Student: How can a small protein grip a patch of loops and helices where aromatic rings lie among charges and polar backbone groups? The target is a PD-(D/E)XK endonuclease-like domain-containing protein from Fusobacteriaceae, and the binder has 72 residues.

Target: MRDVRKDKNFLYTQSSIVTFMQCPLKFRYRYFDGLYGSDDETLKGSFEKGNKFHLLAERYFKEIDTDVNYIKEKELKELFEKLKEKYPIEANCRYFSEYEIRENAEKIRLMARYDLIILKPNGRVQIVDFKTNKRKISKKSIEESLQTKIYLYLLKENYKSVFENIRKIKNIEMIYYQTEYSEENFTVKYDDELHEKNKSFLSETIENIEVFNFDEYEKKEVNHCKVCEFKNFCWKNKKSVDDTLYL

Starting binder: PSDLERRVLAVFRRQLASPRPTRVNVDDVAEAIDIAERIPPARRAAFLAALRARYGGDIAPRLLIDVLERLN

This is the structural model for those sequences.
């Protein structure tokens, strides 16, 4: 089946939902048809450092033997040492690194991979997301972001299956740890009122995708087209490739 | 095979060598569509059936075949 919405094992992610919000046709190309554009791979240098940091953090919190003397890049070593100073491993805390949470319910089919979840002994829970971008991230954009809503919702809704033998937690907060600005972390607190609001929002957002009629959607130029990986595929100077692709 | 069929087959071989075995490059799809739409419909249908028999077990080739079959 090409329509991933009809696959009962398909789960939405922050990326797939954002893709639909940017353009329903982009969502169809990427997730129904499995297409990708020939994006600029020269960004690998920046992505490689971010990937290496996430790998080092994963190994650290999983307590896998990591000899810091094997870290060749001085800048990366310094960022990792700052992380360890901020988040020393404590014997009475539980750490879940590169951890996936899935929900496959009637109204919400969603999954996320967490950089780090920390369960403290008093029942407080922290979601720590590592941001390796050079640009400083604004607090407002983070608090309103879909990522923040998804991560907080999924953990709050599913923590009993994540934390074996835990019937109740005290609270959950999301912390955005910016490696380039490690003294300026952003924290988002989460309560039952915000949880119900996020549950309703996510349920409605997913339902809007589930009922969307791709056959009636007419291709149109939107602002996102300027940066869309499928721009040339959509807007060739001839009959639309979309008309051919979906005949 | 005809010249057009050989050109489509070259796209499929490129997909099998791709570092992304579950995805299809959109430029390759556009190329394959441009070529395949010039193959006479009856011959195209037989050609795509043969490709599905040979490559339909691989995810990216199967996606490309599915797209091209919409031309029929």
């Amino acid at each position: 089946m090409r329509d991933v919405r009809k696959d009962k094992n398909f789960l939405y992610t922050q990326s797939s939902i954002v893709t639909f919000m940017q353009c329903p046709l982009k969502f169809r190309y990427r997730y129904f048809d499995g297409l990708y554009g020939s994006d600029d791979e020269t960004l690998k240098g920046s992505f490689e450092k971010g990937n290496k940091f996430h790998l080092l953090a994963e190994r650290y919190f999983k307590e896998i033997d990591t000899d810091v003397n094997y870290i060749k890049e001085k800048e990366l070593k310094e960022l990792f040492e700052k992380l360890k100073e901020k988040y020393p491993i404590e014997a009475n805390c539980r750490y879940f690194s590169e951890y996936e949470i899935r929900e496959n319910a009637e109204k919400i089919r969603l999954m996320a991979r967490y950089d780090l979840i920390i369960l403290k002994p008093n029942g407080r829970v922290q979601i720590v997301d590592f941001k390796t971008n050079k640009r400083k991230i604004s607090k407002k954009s983070i608090e309103e972001s879909l990522q923040t809503k998804i991560y907080l919702y999924l953990l709050k809704e599913n923590y009993k299956s994540v934390f074996e033998n835990i019937r109740k937690i005290k609270n959950i907060e999301m912390i955005y740890y910016q490696t380039e600005y490690s003294e300026e972390n952003f924290t988002v607190k989460y309560d039952d009122e915000l949880h119900e609001k996020n549950k309703s929002f996510l349920s409605e957002t997913i339902e809007n995708i589930e009922v969307f009629n791709f056959d009636e959607y007419e291709k149109k130029e939107v602002n996102h087209c300027k940066v869309c990986e499928f721009k040339n595929f959509c807007w060739k100077n001839k009959k639309s490739v979309d008309d051919t692709l979906y005949l | 095979p005809s010249d057009l069929e050989r050109r489509v087959l070259a796209v499929f071989r490129r997909q099998l060598a791709s570092p992304r075995p579950t995805r299809v490059n959109v430029d390759d799809v556009a190329e394959a569509i441009d070529i395949a739409e010039r193959i006479p419909p009856a011959r195209r249908a037989a050609f795509l059936a043969a490709l599905r028999a040979r490559y339909g077990g691989d995810i990216a080739p199967r996606l490309l075949i599915d797209v091209l079959e919409r031309l029929n």

Tutor: It must cover nonpolar surface while satisfying the polar groups it hides from water. All structures and outcomes here come from computation rather than experiment. Each round mutates the incumbent, the best design so far.

Student: We begin with R20S+D66L. Binder Arg20, in a loop, rests on target Tyr36, and Asp66, in binder helix 4, forms a salt bridge with target Arg2. What is the consequence for binding?

Tutor: Predicted binding is about unchanged, so the starting design stays. Ser20 only grazes Tyr36, Leu66 finds no lasting partner, and the binder shifts. Neither original contact seems essential.

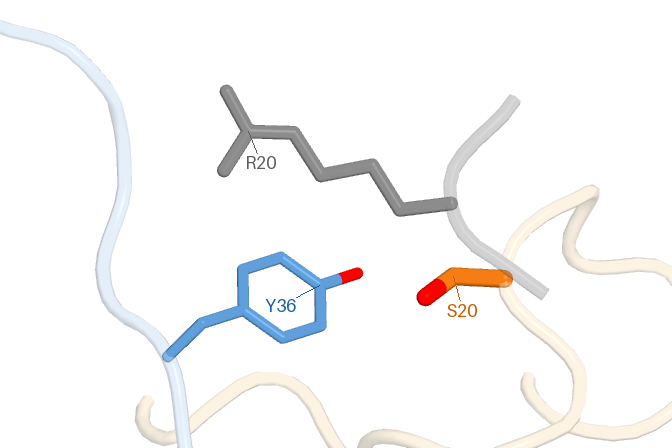
R20S beside target Tyr36, with the old side chain gray, the new one orange and the target blue. Each close-up shows one of several predicted models, with close polar atoms joined by dashes; the text counts only contacts that most of the models share.

Student: Arg23, in the binder's loop, hydrogen-bonds to the backbone of target Arg30 and lies against target Gly34 and Tyr36. Does R23W strengthen or weaken the complex?

Tutor: It weakens the modelled complex and is dropped. No reliable placement emerges, perhaps because a rigid indole cannot reproduce arginine's flexible reach and hydrogen bonding.

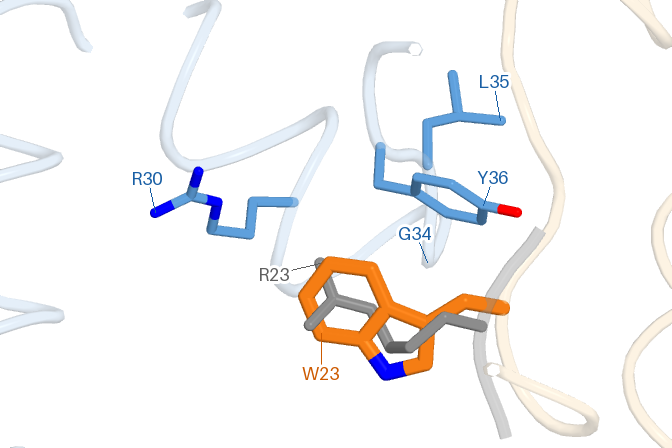
R23W with target Arg30, Gly34, Leu35 and Tyr36.

Student: Arg70, in binder helix 4, touches target Leu245 and sits near the like-charged target Arg28. Does binding go down after R70A?

Tutor: No, it is predicted to stay level, and the incumbent remains. The variant's placement is uncertain, so contacts cannot explain the tie.

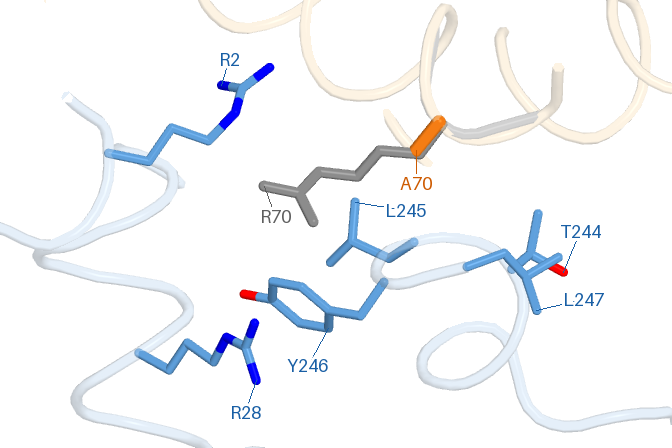
R70A overlaid on the earlier pose, near target Arg28 and Leu245.

Student: R23D+N25Y changes binder Arg23 along with Asn25, which touches target Tyr36 and hydrogen-bonds to target Ser38. Suppose I say it impairs recognition. True?

Tutor: True, predicted recognition suffers, and the pair is discarded. No dependable pose emerges. Aspartate cannot donate arginine's hydrogen bond, but either mutation could be responsible.

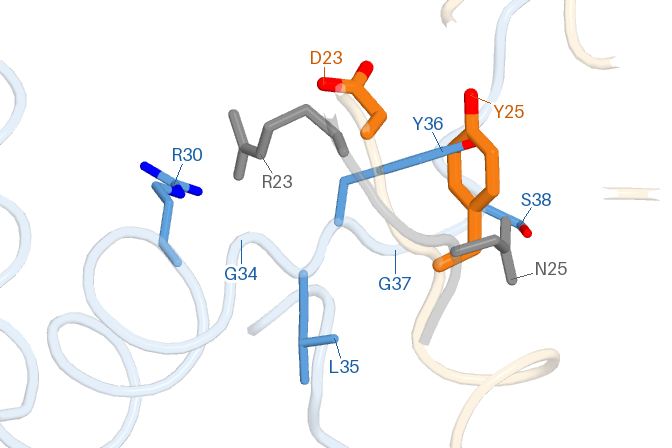
R23D+N25Y overlaid on the earlier pose, near target Arg30, Tyr36 and Ser38.

Student: R20A+I33L replaces binder Arg20, on target Tyr36, and Ile33 of binder helix 2, which brushes target Leu245. A help, a hindrance, or neither?

Tutor: Neither, by prediction, so it is not kept. Ala20 still meets Tyr36, Leu33 skims target Val241, and binder Arg23 loses its contact with target Gly34. Position 20 apparently does not need a long, charged side chain.

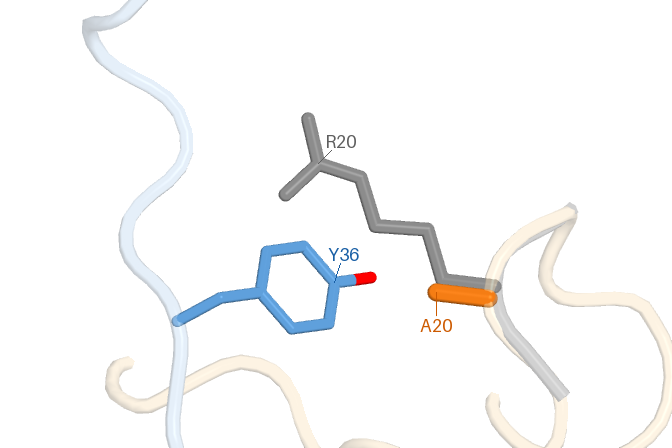
R20A beside target Tyr36.

Student: In binder helix 2, Val29 leans on target Phe233, while Ile33 brushes target Leu245. What does V29A+I33L do to binding?

Tutor: Predicted binding becomes far stronger, making this the incumbent. Ala29 and Leu33 both meet Phe233, and binder Val24 gains contact with target Leu35. The smaller alanine may let leucine settle against the ring. I33L brought no gain alongside R20A, but V29A is untested alone, so the credit goes to the pair.

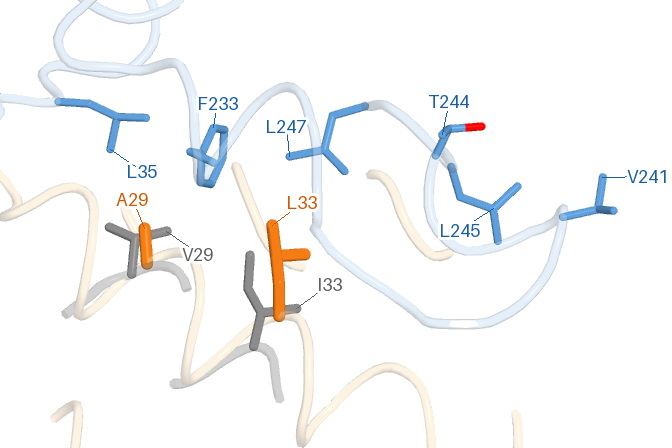
V29A+I33L with target Leu35, Phe233 and Leu245.

Student: Binder Arg23 now hydrogen-bonds to the backbone of target Gly34 and Leu35, and binder Asn25 rests on target Tyr36. Does R23Y+N25L strengthen or weaken the complex?

Tutor: It greatly weakens the predicted complex and is rejected. The binder cannot be placed with confidence. Losing arginine's backbone bonds is a plausible cause, though Leu25 may contribute.

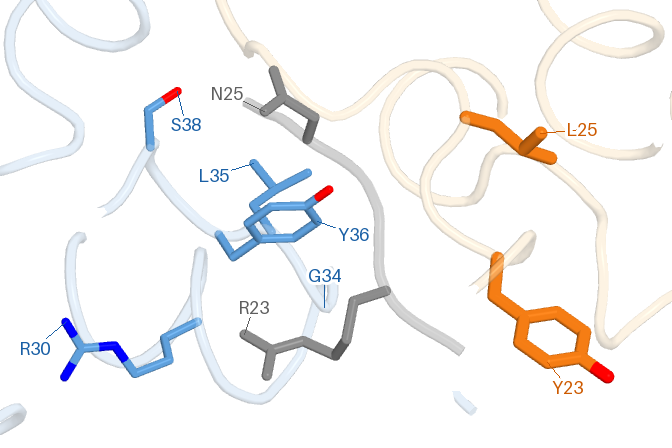
R23Y+N25L overlaid on the earlier pose, near target Gly34, Leu35 and Tyr36.

Student: S18V+R23N alters that same arginine and binder Ser18, a loop residue just reaching target Tyr36. Does binding drop?

Tutor: Yes, computed binding drops, and the incumbent stands. Val18 has no steady partner, and Asn23 touches target Gly34 and Tyr36 without the backbone bonds, probably because it is too short. Binder Arg20, Ala29 and Leu63 also lose contacts, although binder Asp27 gains a hydrogen bond to target Ser38.

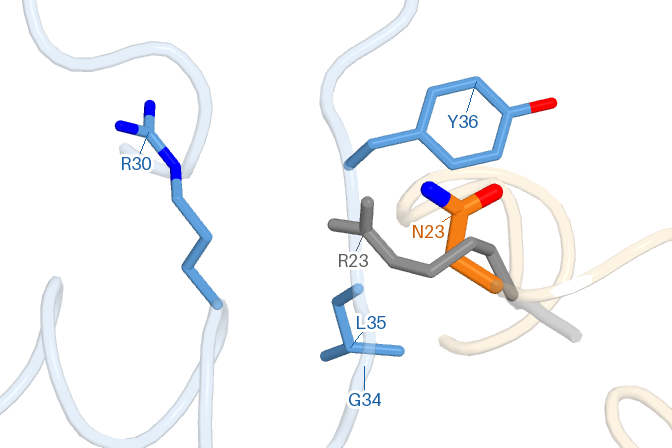
R23N with target Gly34, Leu35 and Tyr36.

Student: Binder Arg20 lies on target Tyr36, and Leu63, in binder helix 4, on target Asp33. R20V+L63Y would impair recognition: true?

Tutor: Not true; predicted recognition improves, and both mutations are carried forward. Val20 keeps Tyr36, while Tyr63 spans target Asp33 and Gly34. Binder Arg23 loses its bond to Gly34, and binder Ala29 its contact with target Phe233. The broader ring may outweigh those losses, but its effect is not separated from valine's.

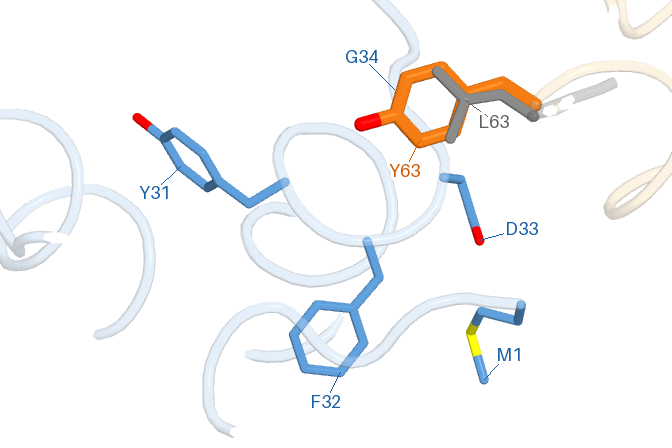
L63Y with target Phe32, Asp33 and Gly34.

Student: Val26, in binder helix 2, nestles among target Leu35, Tyr36, Phe230 and Phe233, and binder Leu33 also touches Phe233. What is your verdict on V26M+L33R?

Tutor: A predicted hindrance, so it is set aside. Met26 keeps the backbone hydrogen bond to Tyr36 but loses Leu35 and Phe233. Arg33 touches Phe233 and bonds to its backbone, and binder Arg23 gains a salt bridge to target Asp40. Methionine may fit this hollow poorly, though Arg33 could share the blame.

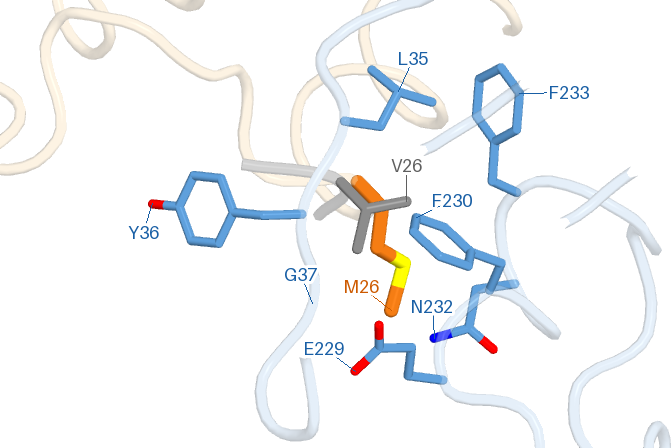
V26M among target Leu35, Tyr36, Phe230 and Phe233.

Student: V26E+R70K changes that valine and binder Arg70, now salt-bridged to target Asp33. What follows for binding?

Tutor: Predicted binding becomes far weaker, and the incumbent holds. There is no trustworthy pose. Lysine preserves the positive charge, so the likelier cause is putting a carboxylate among hydrophobic side chains.

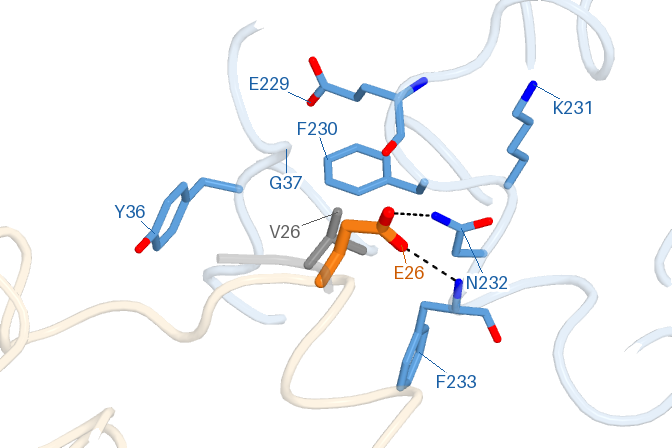
V26E with target Tyr36, Glu229, Phe230 and Phe233.

Student: Binder Asp66 now only grazes target Met1 and Arg2. Does D66I strengthen or weaken the complex?

Tutor: It weakens the modelled complex, so aspartate stays. Ile66 lies against Arg2, and binder Arg23 gains a salt bridge to target Asp40. These contacts do not explain the loss, especially as leucine was tolerated here alongside R20S.

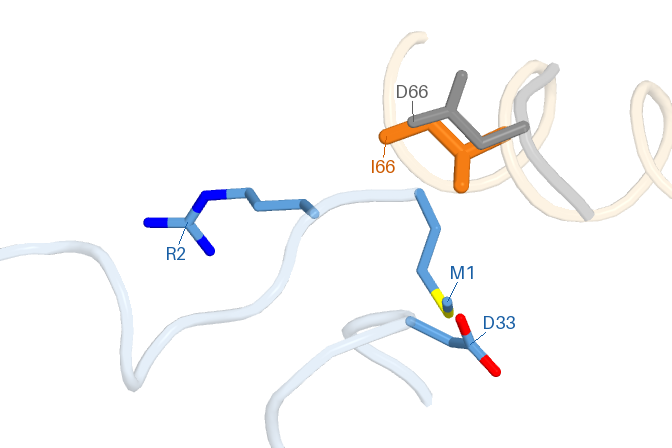
D66I with target Met1, Arg2 and Asp33.

Student: Val67, in binder helix 4, touches target Asp33. Does binding fall with V67I?

Tutor: No, it is expected to stay level, and valine is retained. Ile67 also reaches target Leu35, but the extra carbon apparently adds little.

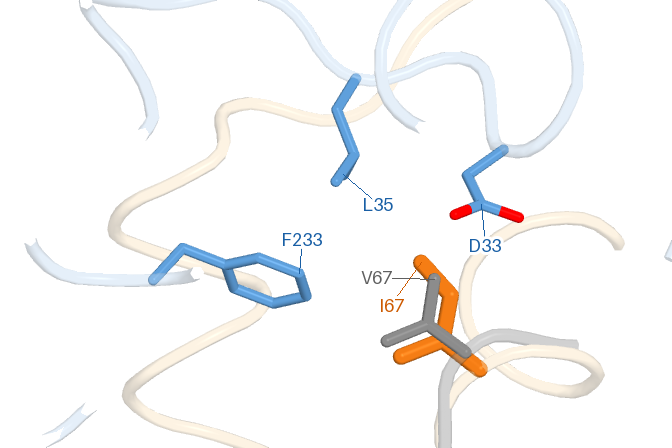
V67I with target Asp33, Leu35 and Phe233.

Student: Asp27, in binder helix 2, hydrogen-bonds to target Ser38. Is it true that D27E impairs recognition?

Tutor: Not true; predicted recognition holds steady, and the incumbent is unchanged. The longer Glu27 merely brushes target Ser38 and Asn232, suggesting that the hydrogen bond is dispensable.

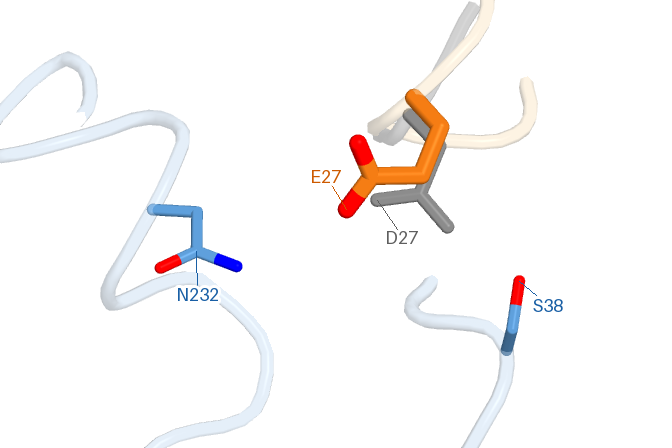
D27E with target Ser38 and Asn232.

Student: Ala30, in binder helix 2, sits against target Phe233. Is A30V a help, a hindrance, or neither?

Tutor: A help to predicted binding, and it becomes the incumbent. Val30 touches target Asn232 as well as Phe233. Binder Ala29 regains Phe233, binder Val67 trades target Asp33 for that ring, and binder Leu33 reaches target Lys236. The added methyl groups probably tighten the nonpolar cluster.

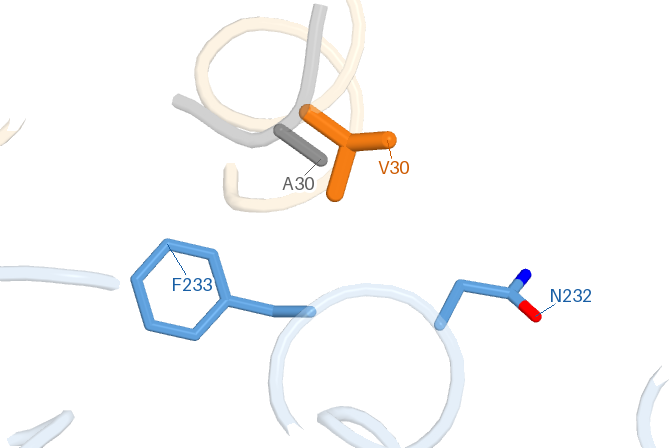
A30V with target Asn232 and Phe233.

Student: Binder Tyr63 covers target Asp33 and Gly34, and binder Val67 now meets target Phe233. How does Y63Q+V67I affect binding?

Tutor: Computed binding becomes far weaker, and neither mutation is kept. No convincing pose is found. V67I alone was neutral earlier, which points to the lost aromatic ring, although isoleucine might fit less well now that Val30 is present.

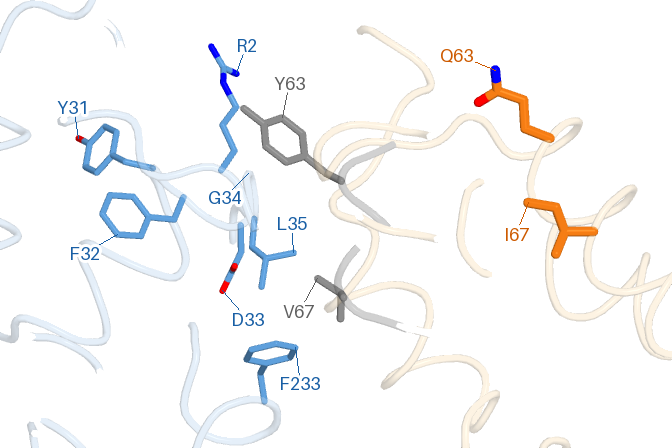
Y63Q+V67I overlaid on the earlier pose, near target Asp33, Gly34 and Phe233.

Student: Binder Arg23 now bonds to the backbone of target Leu35 and pairs with target Asp40, while Glu37, in binder helix 2, pairs with target Lys236. Does R23W+E37Y strengthen or weaken the complex?

Tutor: It sharply weakens the predicted complex and is rejected. The placement is unresolved, but neither aromatic residue can form a salt bridge. R23W already hurt alone, while the share of E37Y is unknown.

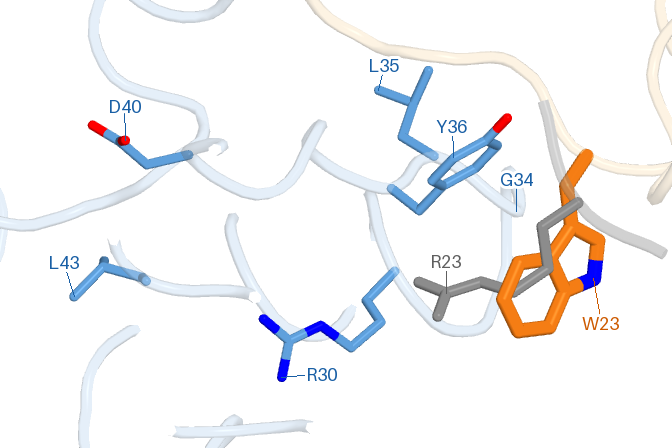
R23W with target Leu35, Tyr36 and Asp40.

Student: Which design ranks best overall?

Tutor: The one carrying R20V+V29A+A30V+I33L+L63Y. It is predicted to bind far better than the start, with a confidently modelled interface.

Its sequence: PSDLERRVLAVFRRQLASPVPTRVNVDDAVEALDIAERIPPARRAAFLAALRARYGGDIAPRYLIDVLERLN

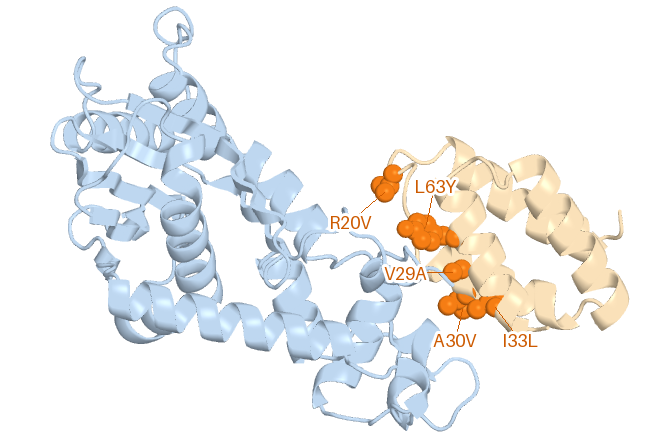
The final complex, with the target pale blue, the binder pale orange and side chains that differ from the start as orange spheres.

Student: So what does this target want from a binder?

Tutor: The predictions favor pairing with the target's backbone from Gly34 to Tyr36. Binder Val24 and Val26 do this through their own backbones, and Arg23 through a long, positive side chain that also reaches target Asp40. They also favor compact hydrophobic packing around target Phe233, from binder Val26, Ala29, Val30, Leu33 and Val67. Around that core, binder Tyr63 lays a ring over target Asp33 and Gly34, and binder Asp34 and Glu37 offer negative charge to target Lys236.

Binder positions 20 and 27 look more forgiving. The predictions argue against replacing Arg23 or putting isoleucine at 66 and, on the evidence of paired mutations, against a long or charged residue at 26 or glutamine at 63.